Varying a nanobody against a bacterial response regulator

The target is a response regulator transcription factor from a Solirubrobacterales bacterium.

Target sequence: MLPTVTETARIVVCEDDEPTLELLCDHLTADRFATFPAPTASDAMRLCVYNQPDLMLLDLGLPDAAGLDLLREIRNPDRTVNRIDPGLGVIIVSGRSTERDRVRGLAEGADDYVLKPFSYGELLARINSVLRRRRSSHPVVQVGEIEINDIEHTVKVSGRYLRLSMKEYALLKVLAAEPSRVFSKEELLREVWGYRSMGHTRTLEAHCSRLRRKLDPDNGRYVVNCWGVGYRLVGP

Starting nanobody, numbered sequentially along the chain: QLQLVESGGGLVQAGGSMRLSCAASGSIIFHIMGWHRQAPGKQRELVAAIFLGSTDYDDSVKGRFTISRDNTKNTVYLQMNSLKVEDTAVYYCARTGIGYGSKYYWGQGTQVTVSS

None of these binders has been made or tested, so all structures and binding effects are computed rather than measured.

What is the net effect on binding of Gly97→Pro in CDR3 of the starting nanobody, our template?

Prediction: A large net loss. Gly97 only grazes the target's Val81 and Asn82, yet with proline there the variant has no reliable bound pose. The loop may need glycine's small size or backbone freedom, both of which proline removes.

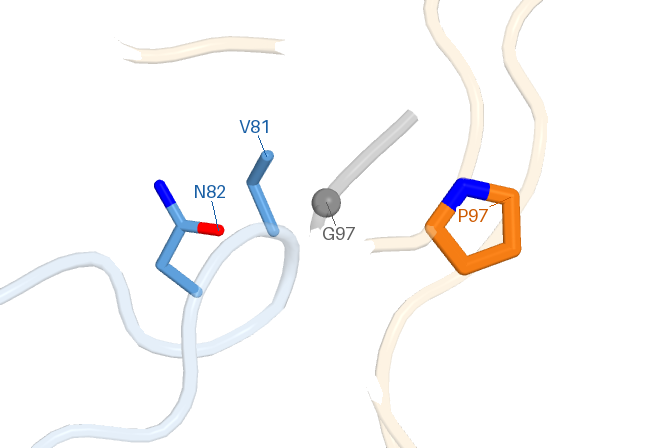
Gly97→Pro overlaid on the template's pose, with the old residue gray, the new one orange, and target residues Val81 and Asn82 blue. Each close-up shows one of several predicted models, with close polar atoms joined by dashes; the text follows the consensus of the predictions, so the two can differ.

Does Ile29→Leu in CDR1 make the nanobody a weaker binder?

Prediction: No, binding is essentially unchanged. Both side chains rest against the target's Asp69, which seems indifferent to how they branch. Elsewhere, the binder's Arg95 gains a salt bridge to target Asp78, without evident benefit. The template keeps Ile29.

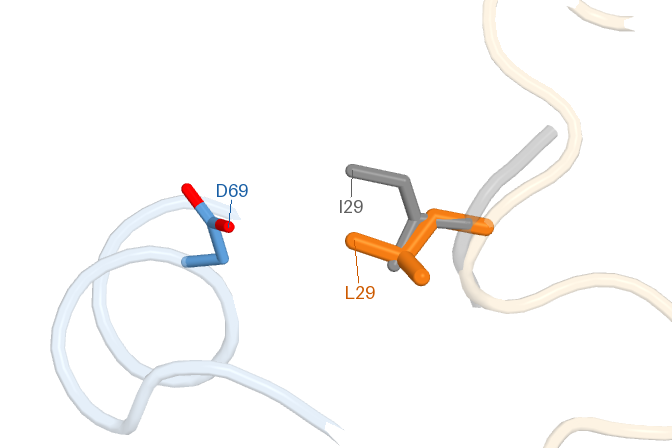
Ile29→Leu beside the target's Asp69.

Should a variant with Phe51→Leu and Leu52→Phe in CDR2 bind worse than the template?

Prediction: Yes, worse. Phe51 lies against the target's Ser42, Met45 and Arg46, and Leu52 against its Ala41, Ser42 and Asp64. After the swap, the binder cannot be placed with confidence. The composition is unchanged, so shape probably matters here, though neither substitution can be blamed individually.

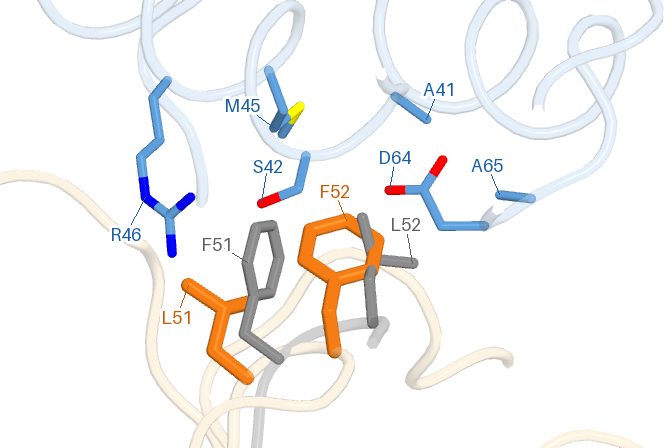
Phe51→Leu and Leu52→Phe with target Ala41, Ser42, Met45, Arg46, Asp64 and Ala65.

With Phe30→Trp in CDR1, would the binder hold the target more firmly?

Prediction: No, less firmly. Phe30 nestles among the target's Met45, Ala65, Asp69, Leu70 and Glu73, and its backbone hydrogen bonds to Asn82. No dependable pose emerges for the tryptophan variant, suggesting that this site fits a phenyl ring more closely than a larger indole.

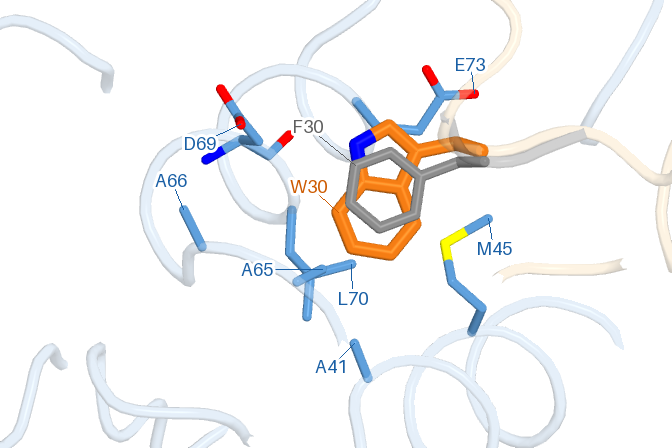
Phe30→Trp overlaid on the template's pose, with target residues including Met45, Ala65, Asp69, Leu70 and Glu73.

Would the Gly97→Leu variant outcompete the template for the target?

Prediction: No, it would plausibly lose. Glycine sits at the edge of contact with the target's Val81 and Asn82, and leucine leaves the binding mode unresolved. Leucine lacks proline's ring, so the shared problem may simply be losing glycine.

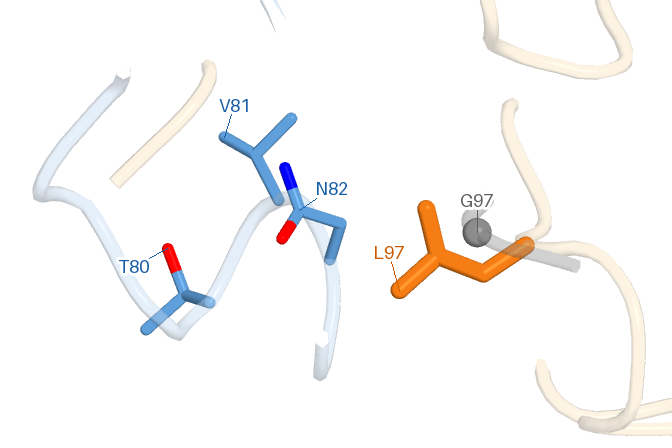
Gly97→Leu near target Thr80, Val81 and Asn82.

What is the net effect of combining Gly97→Tyr and Tyr105→Thr in CDR3?

Prediction: A net loss in binding. In the template, Tyr105 leans on the target's Val81, which Gly97 also brushes. The variant finds no convincing pose. That fits the other Gly97 results, but the two substitutions' effects cannot be separated.

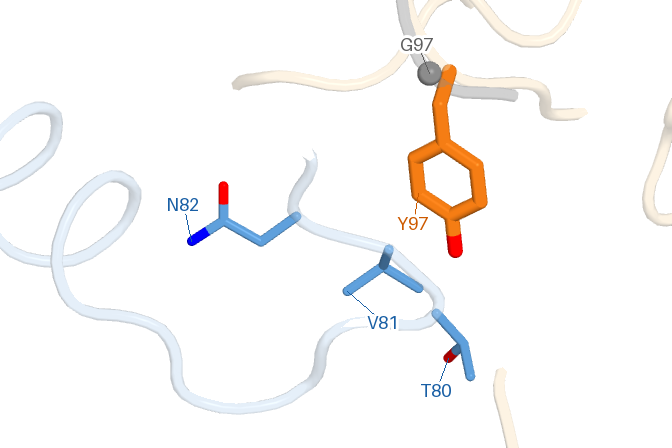
Gly97→Tyr near target Thr80, Val81 and Asn82.

Do Gly53→Lys in CDR2 and Gly99→Ala in CDR3 weaken binding?

Prediction: No, they strengthen it. Gly53 hardly reaches the target's Asp64, whereas Lys53 lies against it and hydrogen bonds to the backbone of Pro63. A long, positive side chain plausibly suits this acidic spot. Ala99, like glycine, only skims the target's Val49 and Tyr50. Elsewhere, the binder's Arg95 gains a salt bridge to target Asp78, and Phe51 loses its packing against target Arg46. The contacts point toward lysine, but neither substitution is tried alone. Both enter the template.

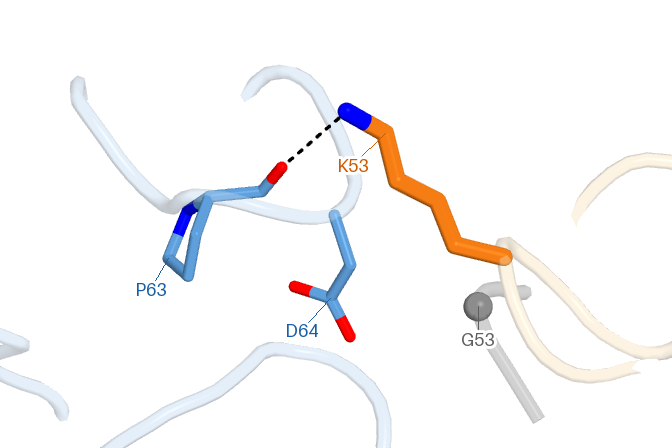
Gly53→Lys beside target Pro63 and Asp64.

Should a variant with Thr96→Tyr and Ile98→His in CDR3 bind worse than this new template?

Prediction: Yes, far worse. Thr96 makes only glancing contact with the target's Val81, but Ile98 presses against its Met45, Arg46 and Val49 and forms a backbone hydrogen bond to Asn82. The variant has no trustworthy pose. Polar histidine may suit that largely hydrophobic patch poorly, though tyrosine's bulk could also contribute.

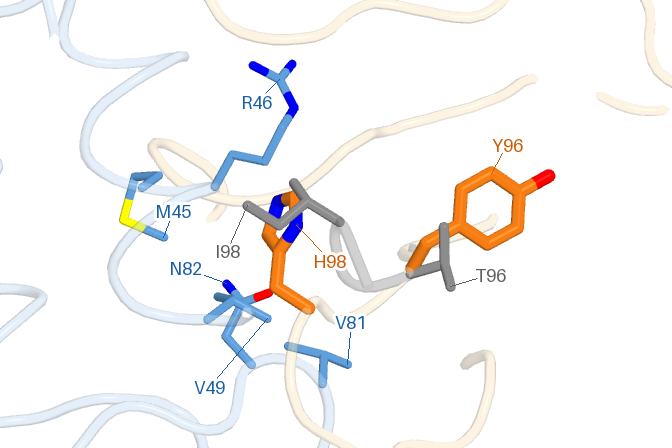
Thr96→Tyr and Ile98→His overlaid on the template's pose, with target Met45, Arg46, Val49, Val81 and Asn82.

Would Tyr105→Asn in CDR3 give the binder a firmer hold?

Prediction: No, about as firm as before. Tyrosine rests on the target's Thr80 and Val81, while the smaller asparagine scarcely reaches Val81. That packing apparently contributes little in this template, which keeps Tyr105.

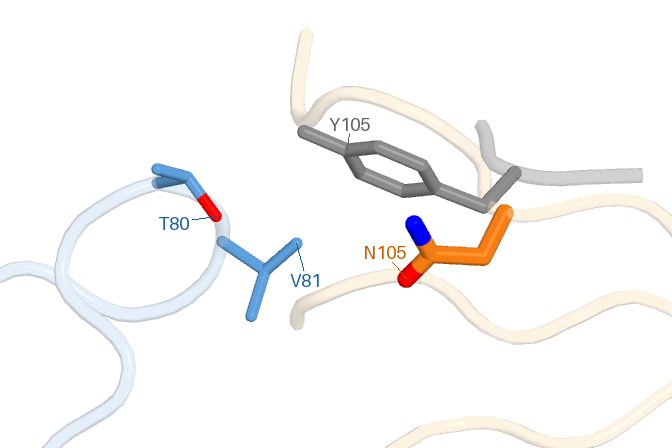
Tyr105→Asn beside target Thr80 and Val81.

Would the Phe30→Leu variant beat the template in competition for the target?

Prediction: No, it would plausibly lose by a wide margin. Phenylalanine's fit among the target's Met45, Ala65, Asp69, Leu70 and Glu73 gives way to an uncertain pose. With both smaller leucine and larger tryptophan faring worse, hydrophobicity alone seems insufficient here.

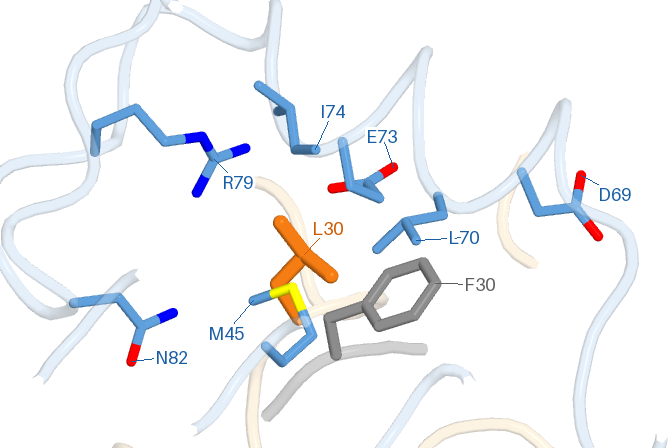
Phe30→Leu with target residues including Met45, Asp69, Leu70 and Glu73.

What does Arg95→Tyr, at the start of CDR3, do to binding overall?

Prediction: It brings a net gain. Arginine's salt bridge to the target's Asp78 disappears, and tyrosine settles against its Val81. The binder's His31 switches from Val81 to Asp78, packing and hydrogen bonding there, while Ile98 adds packing against target Asn82. Two hydrogen bonds are lost, from Phe30's backbone to target Asn82 and from Lys53 to target Pro63. An aromatic ring on valine, together with histidine's new partner, may outweigh those losses. Tyr95 joins the template.

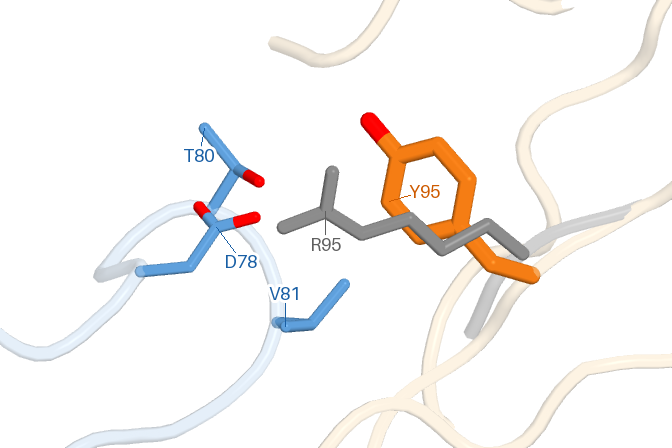
Arg95→Tyr with target Asp78, Thr80 and Val81.

Does Ser102→Phe in CDR3 make this a weaker binder?

Prediction: Yes, much weaker. Serine only brushes the target's Val81, and the phenylalanine variant cannot be positioned reliably. So marginal a contact does not explain the size of the loss.

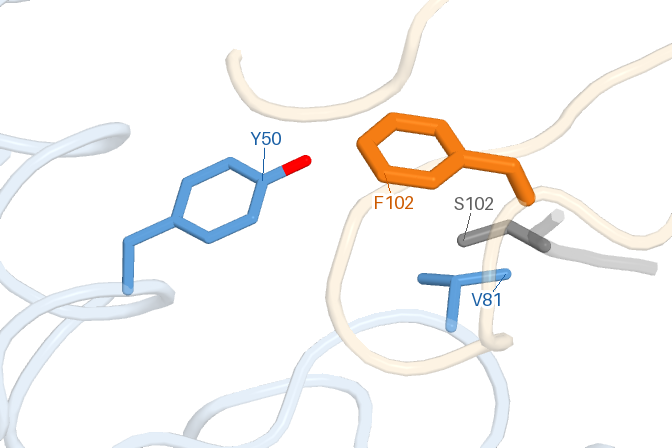
Ser102→Phe overlaid on the template's pose, with target Tyr50 and Val81.

Should the Ser54→Glu variant, altered in CDR2, bind worse than the template?

Prediction: No, it should bind better. Serine has no consistent contact with the target. Glutamate reaches far enough to hydrogen bond with the target's Ser42 and form a salt bridge with its Arg46, so added length and complementary charge probably explain the gain. Glu54 is carried forward.

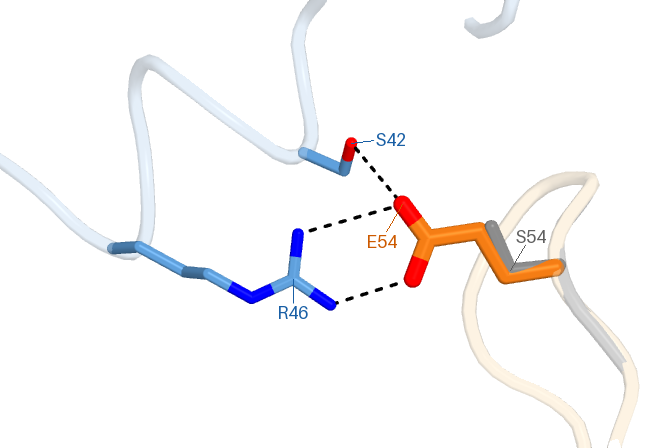
Ser54→Glu with target Ser42 and Arg46, the earlier binder overlaid on the variant's pose.

With Ile98→Ser in CDR3, would the binder grip the target more firmly?

Prediction: No, far less firmly. Serine still meets the target's Met45, keeps the backbone hydrogen bond to Asn82 and adds another through its side chain. However, packing against target Arg46, Val49 and Asn82 is lost, as is the backbone hydrogen bond to Tyr50. Nearby, the binder's Ala99 settles against target Tyr50, while Tyr105 loses a hydrogen bond to the backbone of target Thr80. A new polar contact apparently cannot replace isoleucine's hydrophobic coverage.

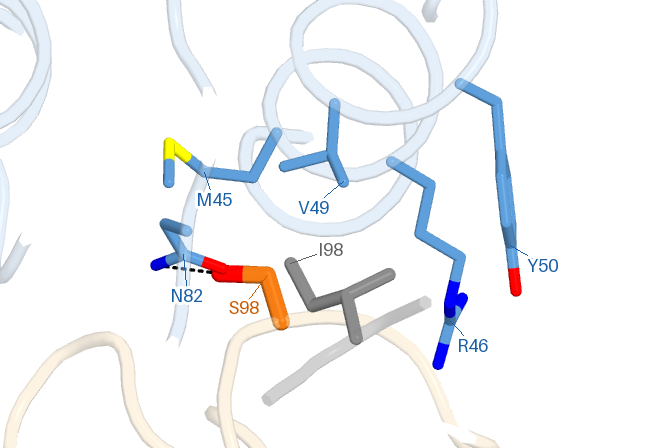
Ile98→Ser with target Met45, Arg46, Val49, Tyr50 and Asn82.

Would a variant with Leu52→Tyr in CDR2 and Thr96→Gln in CDR3 outcompete the template?

Prediction: No, it would plausibly lose heavily. Tyr52 keeps leucine's contacts with the target's Ser42 and Asp64 but trades Ala41 for Thr40. Gln96, like threonine, only grazes target Val81. CDR1 contacts shift too: Phe30 exchanges target Ala65 for Ala41 and regains its backbone hydrogen bond to Asn82, Ile29 picks up Ala65, and His31 loses both its hydrogen bond and packing with target Asp78. A larger ring at position 52 may disturb the neighboring loop, but the glutamine cannot be ruled out.

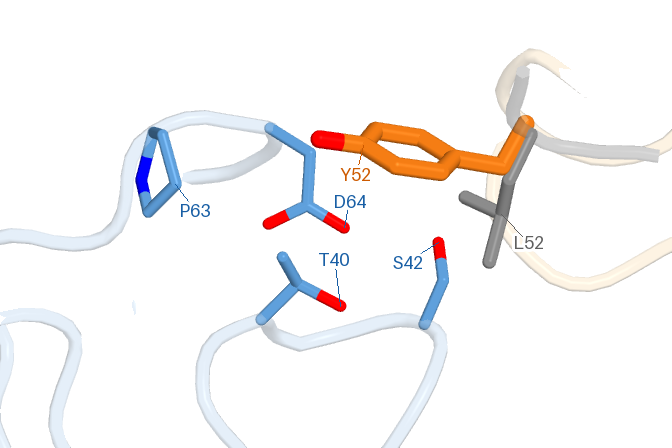
Leu52→Tyr with target Thr40, Ser42, Pro63 and Asp64, the earlier binder overlaid on the variant's pose.

The best design overall carries Gly53→Lys, Ser54→Glu, Arg95→Tyr and Gly99→Ala. Its interface is modelled with confidence, and it is predicted to bind far better than the starting nanobody.

Final sequence: QLQLVESGGGLVQAGGSMRLSCAASGSIIFHIMGWHRQAPGKQRELVAAIFLKETDYDDSVKGRFTISRDNTKNTVYLQMNSLKVEDTAVYYCAYTGIAYGSKYYWGQGTQVTVSS

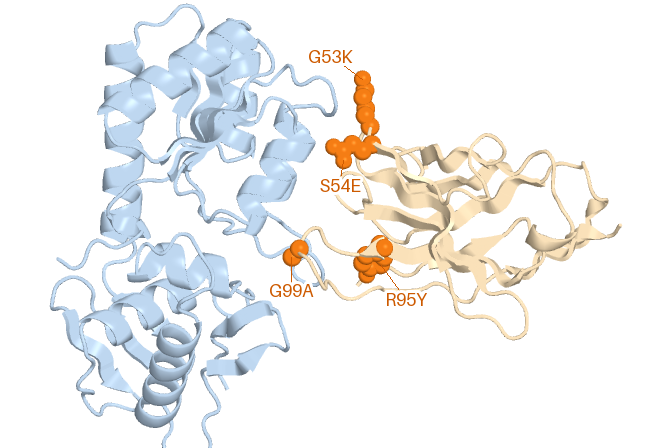
The final complex, with the target pale blue, the binder pale orange and the side chains that differ from the start as orange spheres.

For this target, the predictions favor two well-fitted hydrophobic anchors on the binder: phenylalanine at position 30, among the target's Met45, Ala65, Asp69, Leu70 and Glu73, and isoleucine at 98, across its Met45, Arg46 and Val49. The binder's Phe51 and Leu52 extend that packing around target Ser42, while the backbones of Ile98 and Tyr100 hydrogen bond to target Tyr50.

Around this core, they favor glutamate at 54 facing the target's Arg46, and tyrosine at 95 on its Val81, with the binder's His31 meeting target Asp78. Lysine at 53, beside target Asp64, is favored in combination with alanine at 99. Positions 29 and 105 each tolerate the one substitution tried there alone.

The predictions argue against replacing Gly97, resizing Phe30, making position 98 polar or putting a bulky ring at 102. Aromatic residues at 52 also warrant caution, although that evidence comes only from paired substitutions.